Minibinder edits against a CCDC22 coiled-coil protein

Target, a CCDC22 coiled-coil domain-containing protein from asterids (possibly a single domain of it): MQVLTSPIIYLREALRKPLEDKKRSLEEVLRATKPQAQIKLQKLKEIEREIQSILTESDRREEELSQLSTELEKQPKLPSRSSYIERIKEITKNSRKQDVDIERIVKETRELQLESNSIQERLHRTYAVVDETVFREGKKDPVGRKAHKLLTSIHESFAQMSEQILATDRARRELADHEAKLAAMASRKVNVDKLQADLDAIRKDNDLLQQRLHNI

Starting design, a 93-residue minibinder: MRDFREILRLLRSAGPSQAPIVEAIMIIMREYPPFYRFGVSFIEEFERFLRNLESRGFDSEALRRAKEAAKEQKDMLEKYEDDFREFLELERS

Predicted structure:
């Protein structure tokens, strides 16, 4: 009896945590992106409603399964459900670990980007001051003119490198958002389909058992 | 890169009459190694993120383009690795 109840509770928790983890990641991005903050805040509120809706639906289906499980308690044990439960626990554990690893990587990458932005700002300010000085001294000395030309070329190369870092970060954000949308849609559909199929199978089994009871 | 190496040669060969230019160049040159180091760290974290997605079975054009961008950034950074090491040694001497 309690074996059937435990899988439903575990499935509900497995659904809820990945969505909560993604919400936390989005909140961190919002703190760093002032012009986008209002759009991200609204998206976070929508994610909160979605989490609550999934929990409500999970509770309703848990009640349905509990009712069916109570009727099955009076019957011979069904070992195939235990092996299905263990399969779900394994899949959920592996998915949670991967999500934790991705969240950590995204957080660490964001911290590096913020520090890189600070260094880039300092580089541009320092270059402006130094460029003026080297240009003035370059009027006096051929070595200074050559140094100024080289410095300008080097700074342009680093501007290109800075631009590639920004492009790579944009690609990372788009890929993370795309992955999150696909994972949420796939996880929701698979979990709902699985729960419905399990309920249908239990209802079929209960119908057959009720037929046997009526025939006596 | 040629330009970075050439400016390092200028710094080593400069005489006392060129001290103002050397001082100005040293001020800005000190800003490049920290930027390079964070760029390397960022691309390493990004590559880990991409490998994690591949291990989960993602196979999309967005992933392929992201891997291409990471390779391009890594290739650019590698061109400067020896030059930055040489500058840090020059600064200490």
């Amino acid at each position: 009896m309690q074996v059937l109840t435990s899988p439903i509770i575990y499935l509900r928790e497995a659904l809820r945590k990945p969505l909560e983890d993604k919400k936390r990641s989005l909140e961190e991005v919002l703190r760093a992106t002032k012009p986008q903050a209002q759009i991200k805040l609204q998206k976070l509120k929508e994610i909160e409603r979605e989490i609550q809706s999934i929990l409500t639906e999970s509770d309703r289906r848990e009640e349905e399964l509990s009712q069916l499980s109570t009727e099955l308690e009076k019957q011979p044990k069904l070992p195939s459900r235990s092996s299905y439960i263990e399969r779900i626990k394994e899949i959920t554990k592996n998915s949670r670990k991967q999500d934790v690893d991705i969240e950590r990587i995204v957080k660490e990458t964001r911290e590096l980007q913020l520090e890189s932005n600070s260094i880039q700002e300092r580089l541009h300010r320092t270059y402006a001051v130094v460029d003026e000085t080297v240009f003035r001294e370059g009027k006096k000395d051929p070595v200074g003119r050559k140094a100024h030309k080289l410095l300008t070329s080097i700074h342009e190369s680093f501007a290109q490198m800075s631009e590639q870092i920004l492009a790579t970060d944009r690609a990372r954000r788009e890929l993370a958002d795309h992955e999150a949308k696909l994972a949420a849609m796939a996880s929701r559909k698979v979990n709902v389909d699985k729960l419905q199929a399990d309920l249908d199978a239990i209802r079929k089994d209960n119908d057959l058992l009720q037929q046997r009871l009526h025939n006596i | 890169m040629r330009d970075f190496r050439e400016i390092l040669r200028l710094l080593r060969s400069a005489g006392p009459s060129q001290a103002p230019i050397v001082e100005a160049i040293m001020i800005i040159m000190r800003e490049y190694p920290p930027f390079y180091r964070f760029g390397v760290s960022f691309i390493e974290e990004f590559e880990r993120f991409l490998r994690n997605l591949e291990s989960r079975g993602f196979d999309s054009e967005a992933l392929r383009r992201a891997k291409e961008a990471a390779k391009e950034q890594k290739d650019m950074l590698e061109k400067y690795e020896d030059d930055f090491r040489e500058f840090l040694e020059l600064e200490r001497s």

The site was almost entirely helical and ran from about Gln98 to Leu182 of the target, mixing hydrophobic side chains with charged and polar ones. The binder met it with three helices, the second covering the longest stretch. All structures and effects on binding described here came from computation, not experiment. Each trial edited the current lead, initially the starting design, and was compared with it.

Trial 1. The I27L substitution was predicted to reduce affinity for the target sharply. In the current lead, Ile27 on the binder's second helix rested against the target's Val130, but the variant could not be placed reliably on the target. Leucine is just as large and about as hydrophobic, so the branching of the side chain may have mattered, although that single contact did not explain so large a loss. The edit was dropped.

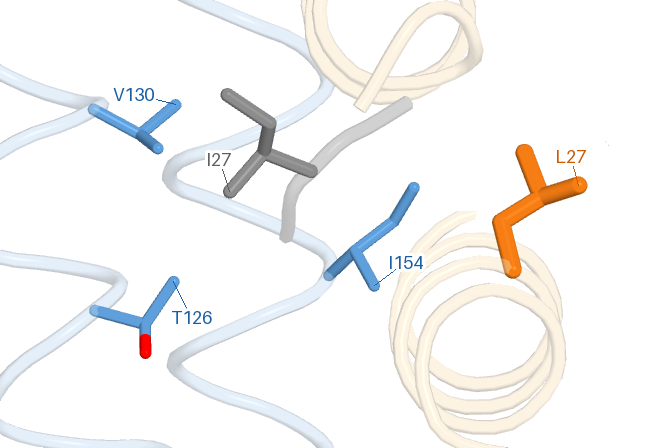
I27L laid onto the earlier pose near the target's Thr126, Val130 and Ile154, with the old side chain gray, the new one orange and target residues blue. In every panel, a dashed line is a polar contact in that particular model; only those that persist from model to model count as bonds in the text.

Trial 2. With Y32I, modelled affinity for the target decreased. Tyr32, also on the second helix, had lain against a hydrophobic patch formed by the target's Leu123, Ile154 and Phe158. The variant's pose was uncertain, but a shorter, branched side chain probably could not span that patch as the aromatic ring had. Tyrosine was retained.

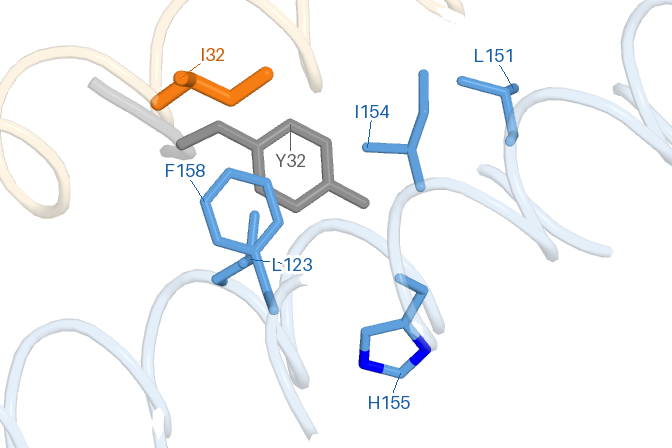
Y32I with the target's Leu123, Leu151, Ile154, His155 and Phe158.

Trial 3. With E6M in place, the binder was predicted to roughly match the current lead. Glu6, on the first helix, had formed a salt bridge with the target's Lys146 and touched its Leu150. Methionine kept only the Leu150 contact. The pose shifted, separating the binder's Phe42 from the target's Thr168 and the binder's Leu53 from the target's Leu175. This salt bridge appeared dispensable on its own, but the edit offered no gain and was not kept.

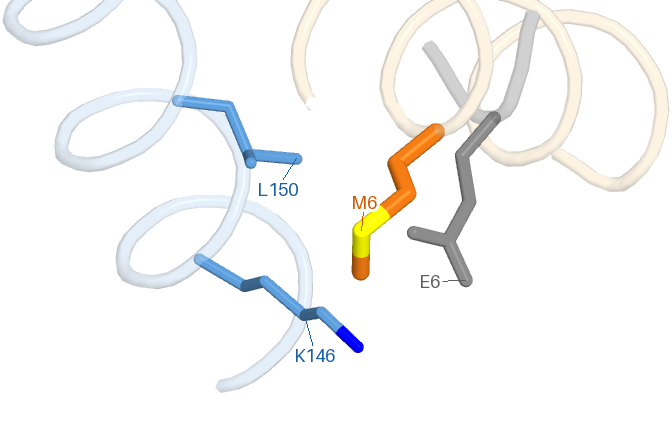
E6M beside the target's Lys146 and Leu150, with the old binder laid onto the new pose.

Trial 4. The paired L77K and Y80H substitutions were predicted to weaken binding greatly. Both positions lay on the third helix, where Leu77 had contacted the target's Met161, and Tyr80 its Phe158 and Met161. No dependable pose emerged for the variant. A charged lysine and a smaller, more polar histidine were presumably poor cover for this nonpolar surface, though their separate effects were unknown. Both were discarded.

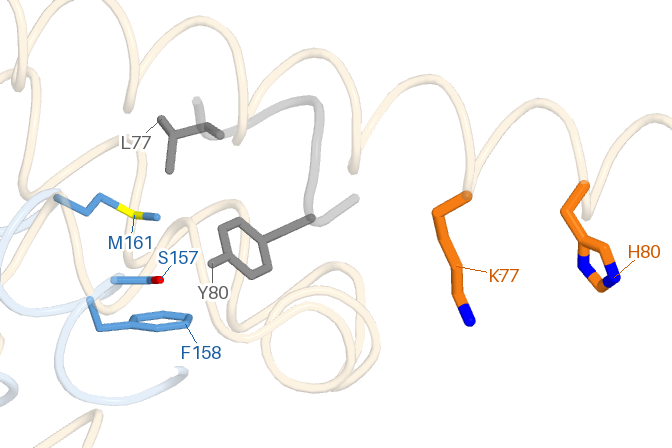
L77K and Y80H laid onto the earlier pose, by the target's Ser157, Phe158 and Met161.

Trial 5. When E6L and E31Q were made together, computed affinity fell steeply. The binder's Glu6 had paired with the target's Lys146, while Glu31 on the second helix had paired with the target's Arg122 and lain against its Leu123 and Thr126. The variant's position on the target was left in doubt. Removing both negative charges ruled out both salt bridges, which may have been too much at once, but either new side chain could also have been at fault. Neither edit was kept.

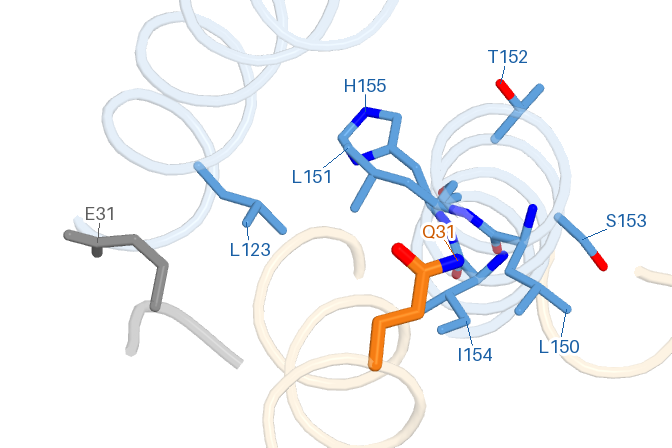
E31Q laid onto the earlier pose, with the target's Leu123 and Leu150 through His155.

Trial 6. With I21P in place, the binder was expected to fall far short of the current lead. Ile21, near the start of the second helix, had leaned on the target's Glu137, and the variant had no well-defined pose. Proline has less reach and restricts the backbone, so directly after the binder's Pro20 it may have altered how the helix began. Isoleucine stayed.

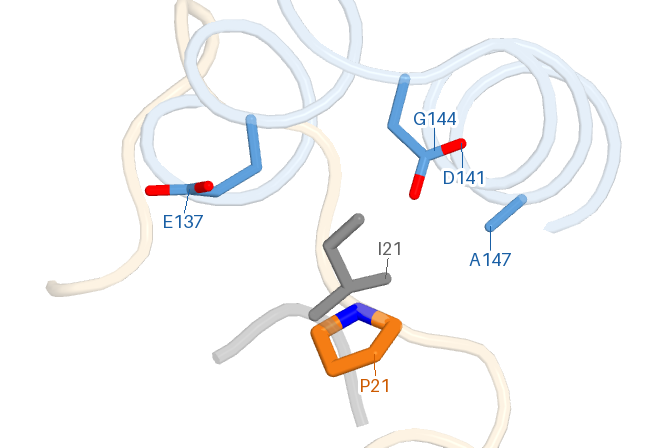
I21P laid onto the earlier pose, near the target's Glu137, Asp141, Gly144 and Ala147.

Trial 7. The E31L substitution was predicted to be about neutral for affinity. The pose shifted and the salt bridge to the target's Arg122 disappeared, but leucine still touched the target's Arg122, Leu123 and Thr126, as glutamate had. Nonpolar contact may have made up for the lost charge pair. The result also suggested that losing this bridge was not sufficient to explain trial 5. The current lead was unchanged.

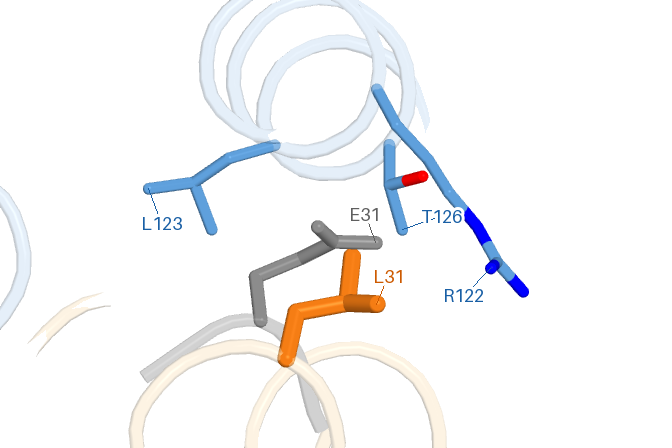
E31L against the target's Arg122, Leu123 and Thr126, with the old binder laid onto the new pose.

Trial 8. Combining Y32W with L63Q brought a large decrease in predicted affinity. Tyr32 had covered the target's Leu123, Ile154 and Phe158, and Leu63 on the third helix had met the target's Leu175. The variant could not be positioned with any certainty. Tryptophan may have been too bulky for a patch that isoleucine had also suited poorly, or glutamine too polar a partner for leucine. The trial could not distinguish these explanations, and both edits were dropped.

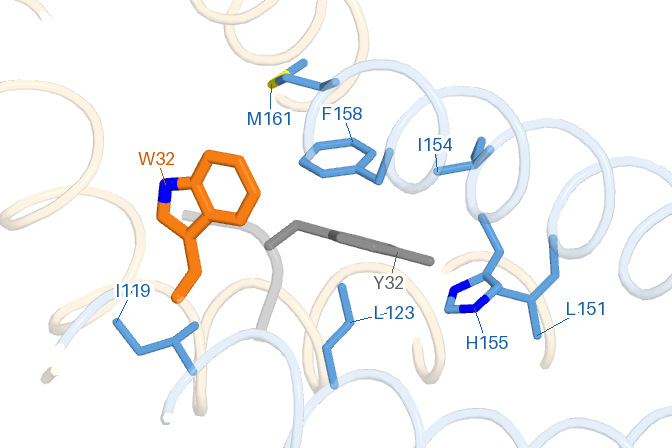
Y32W laid onto the earlier pose, among target residues including Leu123, Ile154 and Phe158.

Trial 9. With F38M and E45N in place, the binder was predicted to outperform the current lead by a wide margin. On the second helix, Phe38 had contacted the target's Leu112, Glu115 and Ser116, and Glu45 had sat close to the like-charged Glu108 of the target. Met38 kept only the Ser116 contact, while Asn45 just grazed the target's Ile105, Glu108, Thr109 and Leu112.

Nearby, the binder's Phe42 left the target's Thr168 and gained its Leu112. The binder's Arg48 reached the target's Ile105, and the binder's Ser55 formed a hydrogen bond with the target's Gln98. Relief of charge repulsion and a more flexible side chain at position 38 may both have helped the helix settle, but neither edit was tested alone. Both were carried forward.

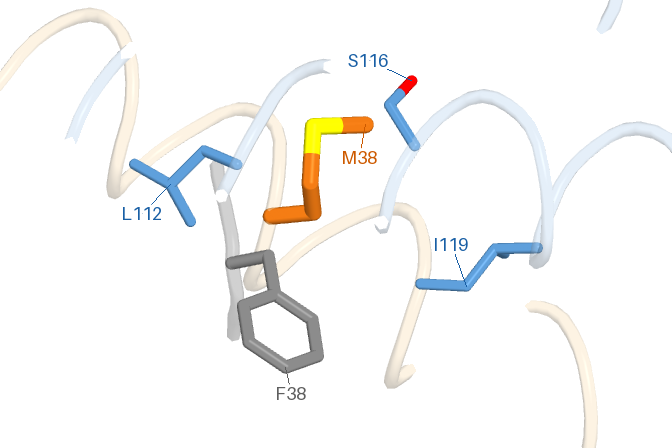
F38M by the target's Leu112, Ser116 and Ile119, with the old binder laid onto the new pose.

Trial 10. The I7W and I21M substitutions together were predicted to reduce affinity severely. Ile7, on the first helix, had nestled against the target's Leu150, Leu151 and Ile154, and Ile21 had touched the target's Glu137. No trustworthy pose was found for the variant. The large tryptophan ring could have crowded that hydrophobic cluster, although methionine at position 21 may have contributed too. Both isoleucines were retained.

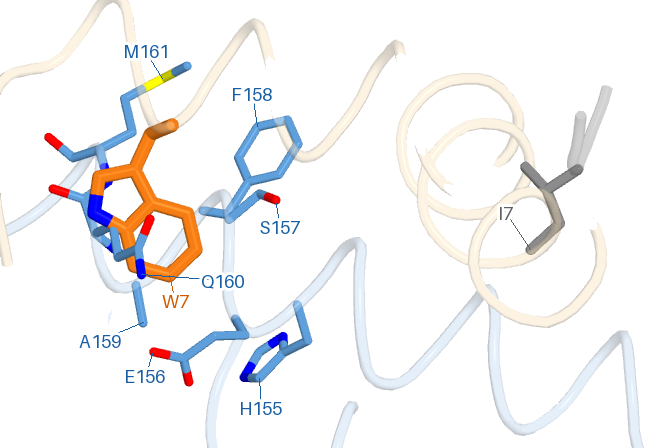
I7W laid onto the earlier pose, with the target's His155 through Met161.

Trial 11. With F42V and N52I, modelled affinity dropped a long way. Both positions were on the second helix, where Phe42 had contacted the target's Thr109, Leu112, Gln113, Ser116 and Ile165, and Asn52 the target's Ile102. The variant's binding mode was unresolved. Valine removed a broad ring and isoleucine replaced a polar amide, but this trial alone could not show which mattered. The pair was rejected.

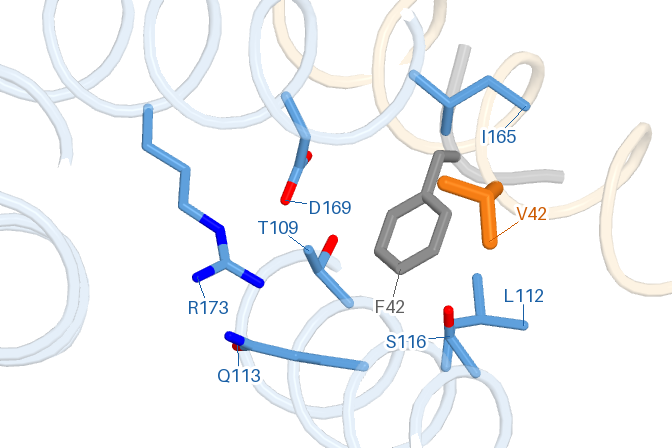
F42V laid onto the earlier pose, with target residues including Thr109, Leu112, Gln113, Ser116 and Ile165.

Trial 12. Carrying I21K and F84L, the binder was predicted to underperform the current lead badly. Lys21 kept isoleucine's contact with the target's Glu137 and added its Val134, but formed no salt bridge. On the third helix, Phe84 had touched the target's Phe158, whereas Leu84 made no lasting contact.

The binder's Ala24 moved from the target's Thr133 to its Val130. The binder's Ile7 also lost the target's Ile154, and the binder's Pro20 lost the target's Glu137. Both the missing aromatic contact and this rearrangement were plausible causes. Neither edit was kept.

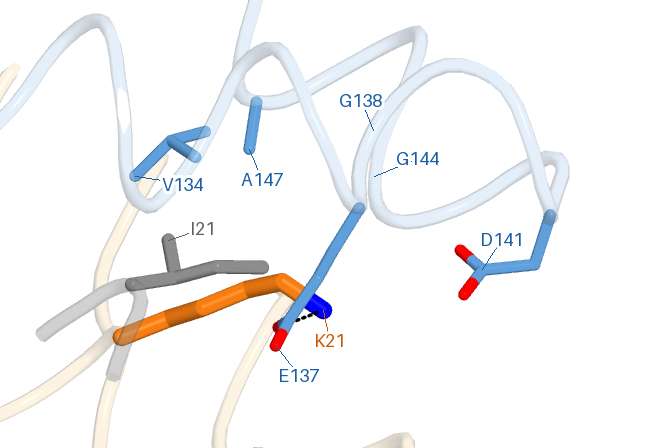
I21K with target residues including Val134, Glu137 and Asp141.

Trial 13. The F42V and E72K substitutions were predicted to enhance affinity for the target. Val42 retained only the target's Leu112 and Ile165 from phenylalanine's broader footprint, but the binder's Met38 gained the target's Leu112 and Glu115, and the binder's Asn45 settled against Leu112 as well. The smaller side chain may have let its neighbors approach. Position 72, on the third helix, had no persistent target contact before or after, so contacts did not explain any effect of its charge reversal.

Because F42V was shared with trial 11, N52I became the likelier cause of that loss, unless E72K was compensating here. Both F42V and E72K were carried forward.

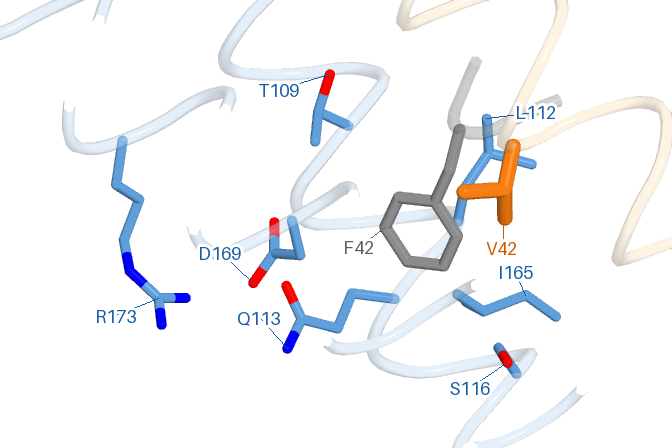
F42V with target residues including Thr109, Leu112, Ser116 and Ile165.

Trial 14. With Q73L, computed affinity increased. Gln73, on the third helix, had lain against the target's Gln164, and leucine kept that contact while also reaching the target's Ile165. A nonpolar side chain probably suited that hydrophobic neighbor better. Elsewhere, the binder's Phe49, Ala62 and Leu63 gained contact with the target's Ile105, His178 and Leu175, respectively, while the binder's Phe46 and Phe49 left the target's Ala171 and Ala176. The edit joined the current lead.

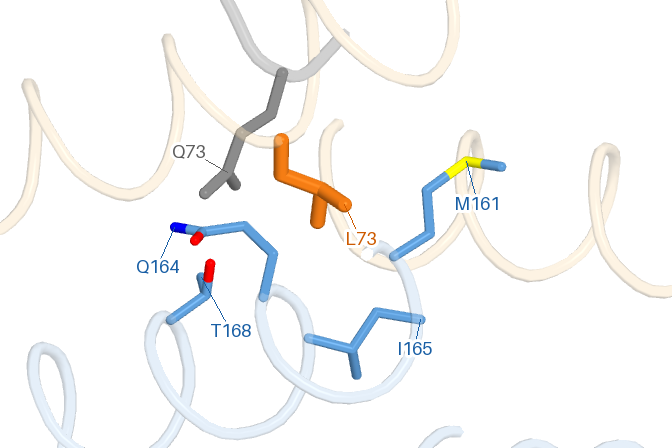
Q73L beside the target's Met161, Gln164, Ile165 and Thr168.

Trial 15. With D3S and K72I in place, the binder was expected to rank far below the current lead. Asp3, on the first helix, had hydrogen-bonded to the target's Ser153 and touched its Leu150 and Ile154. The binder's Lys72 had by then come to rest against the target's Gln164. The variant lacked a reliable pose. Serine may have been too short to preserve the hydrogen bond, or isoleucine ill suited to a polar neighbor. Both edits were discarded.

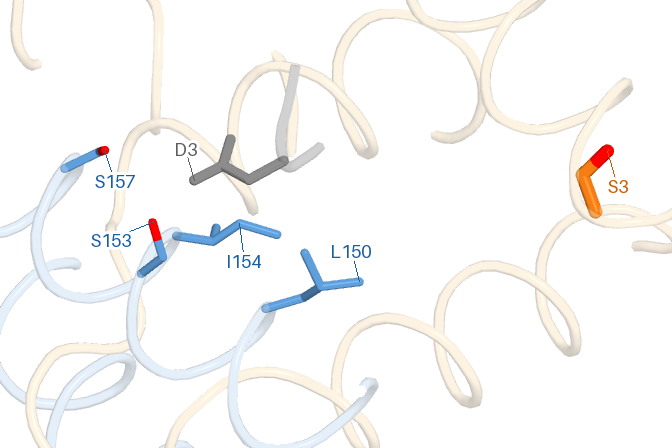
D3S laid onto the earlier pose, near the target's Leu150, Ser153, Ile154 and Ser157.

The best design was the one from trial 14, carrying F38M, F42V, E45N, E72K and Q73L. It was predicted to bind far better than the starting design, with a confidently modelled interface.

Final design: MRDFREILRLLRSAGPSQAPIVEAIMIIMREYPPFYRMGVSVIENFERFLRNLESRGFDSEALRRAKEAAKKLKDMLEKYEDDFREFLELERS

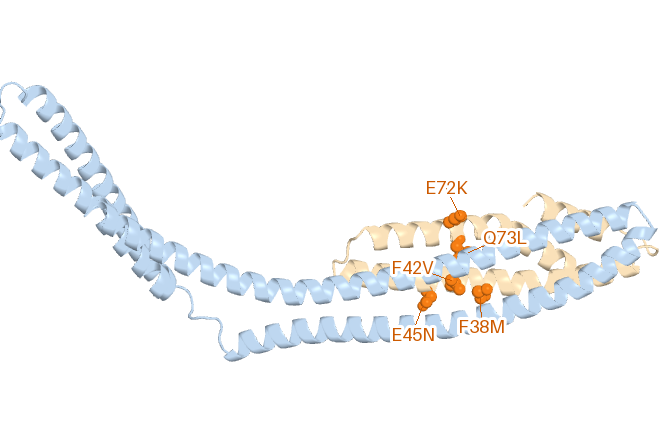
The whole final complex, with the target pale blue, the binder pale orange and side chains that differ from the start as orange spheres.

Overall, the predictions favored hydrophobic cover along the target's helices. The binder's Ile7, Ile28, Tyr32 and Phe35 covered the target's Leu123, Leu151, Ile154 and Phe158, with Ile27 against the target's Val130. The binder's Leu73, Leu77, Tyr80 and Phe84 extended that cover over the target's Phe158, Met161 and Ile165, while the binder's Phe49, Leu53 and Leu63 met the target's Leu175. Single edits supported isoleucine at position 27, tyrosine at 32 and leucine at 73, whereas Ile28 and Phe35 went untested.

Near the target's Glu108 and Leu112, the predictions favored slimmer side chains at binder positions 38 and 42 and a neutral, polar one at 45, though each was tried only in combination. In the final model, the binder's Asn45 hydrogen-bonded to the target's Thr109, and the binder's Arg48 paired with the target's Glu108. The binder's Asp3 and Asn52 made hydrogen bonds to the target's Ser153 and Gln98 backbone, respectively, and looked worth keeping. The salt bridges from binder positions 6 and 31 could each be traded for a nonpolar contact, without predicted gain. The models argued against proline at 21 and, less firmly because those edits came in pairs, against tryptophan at 7 or 32, removing both acids at 6 and 31, and more polar side chains facing the target's Met161 or Leu175.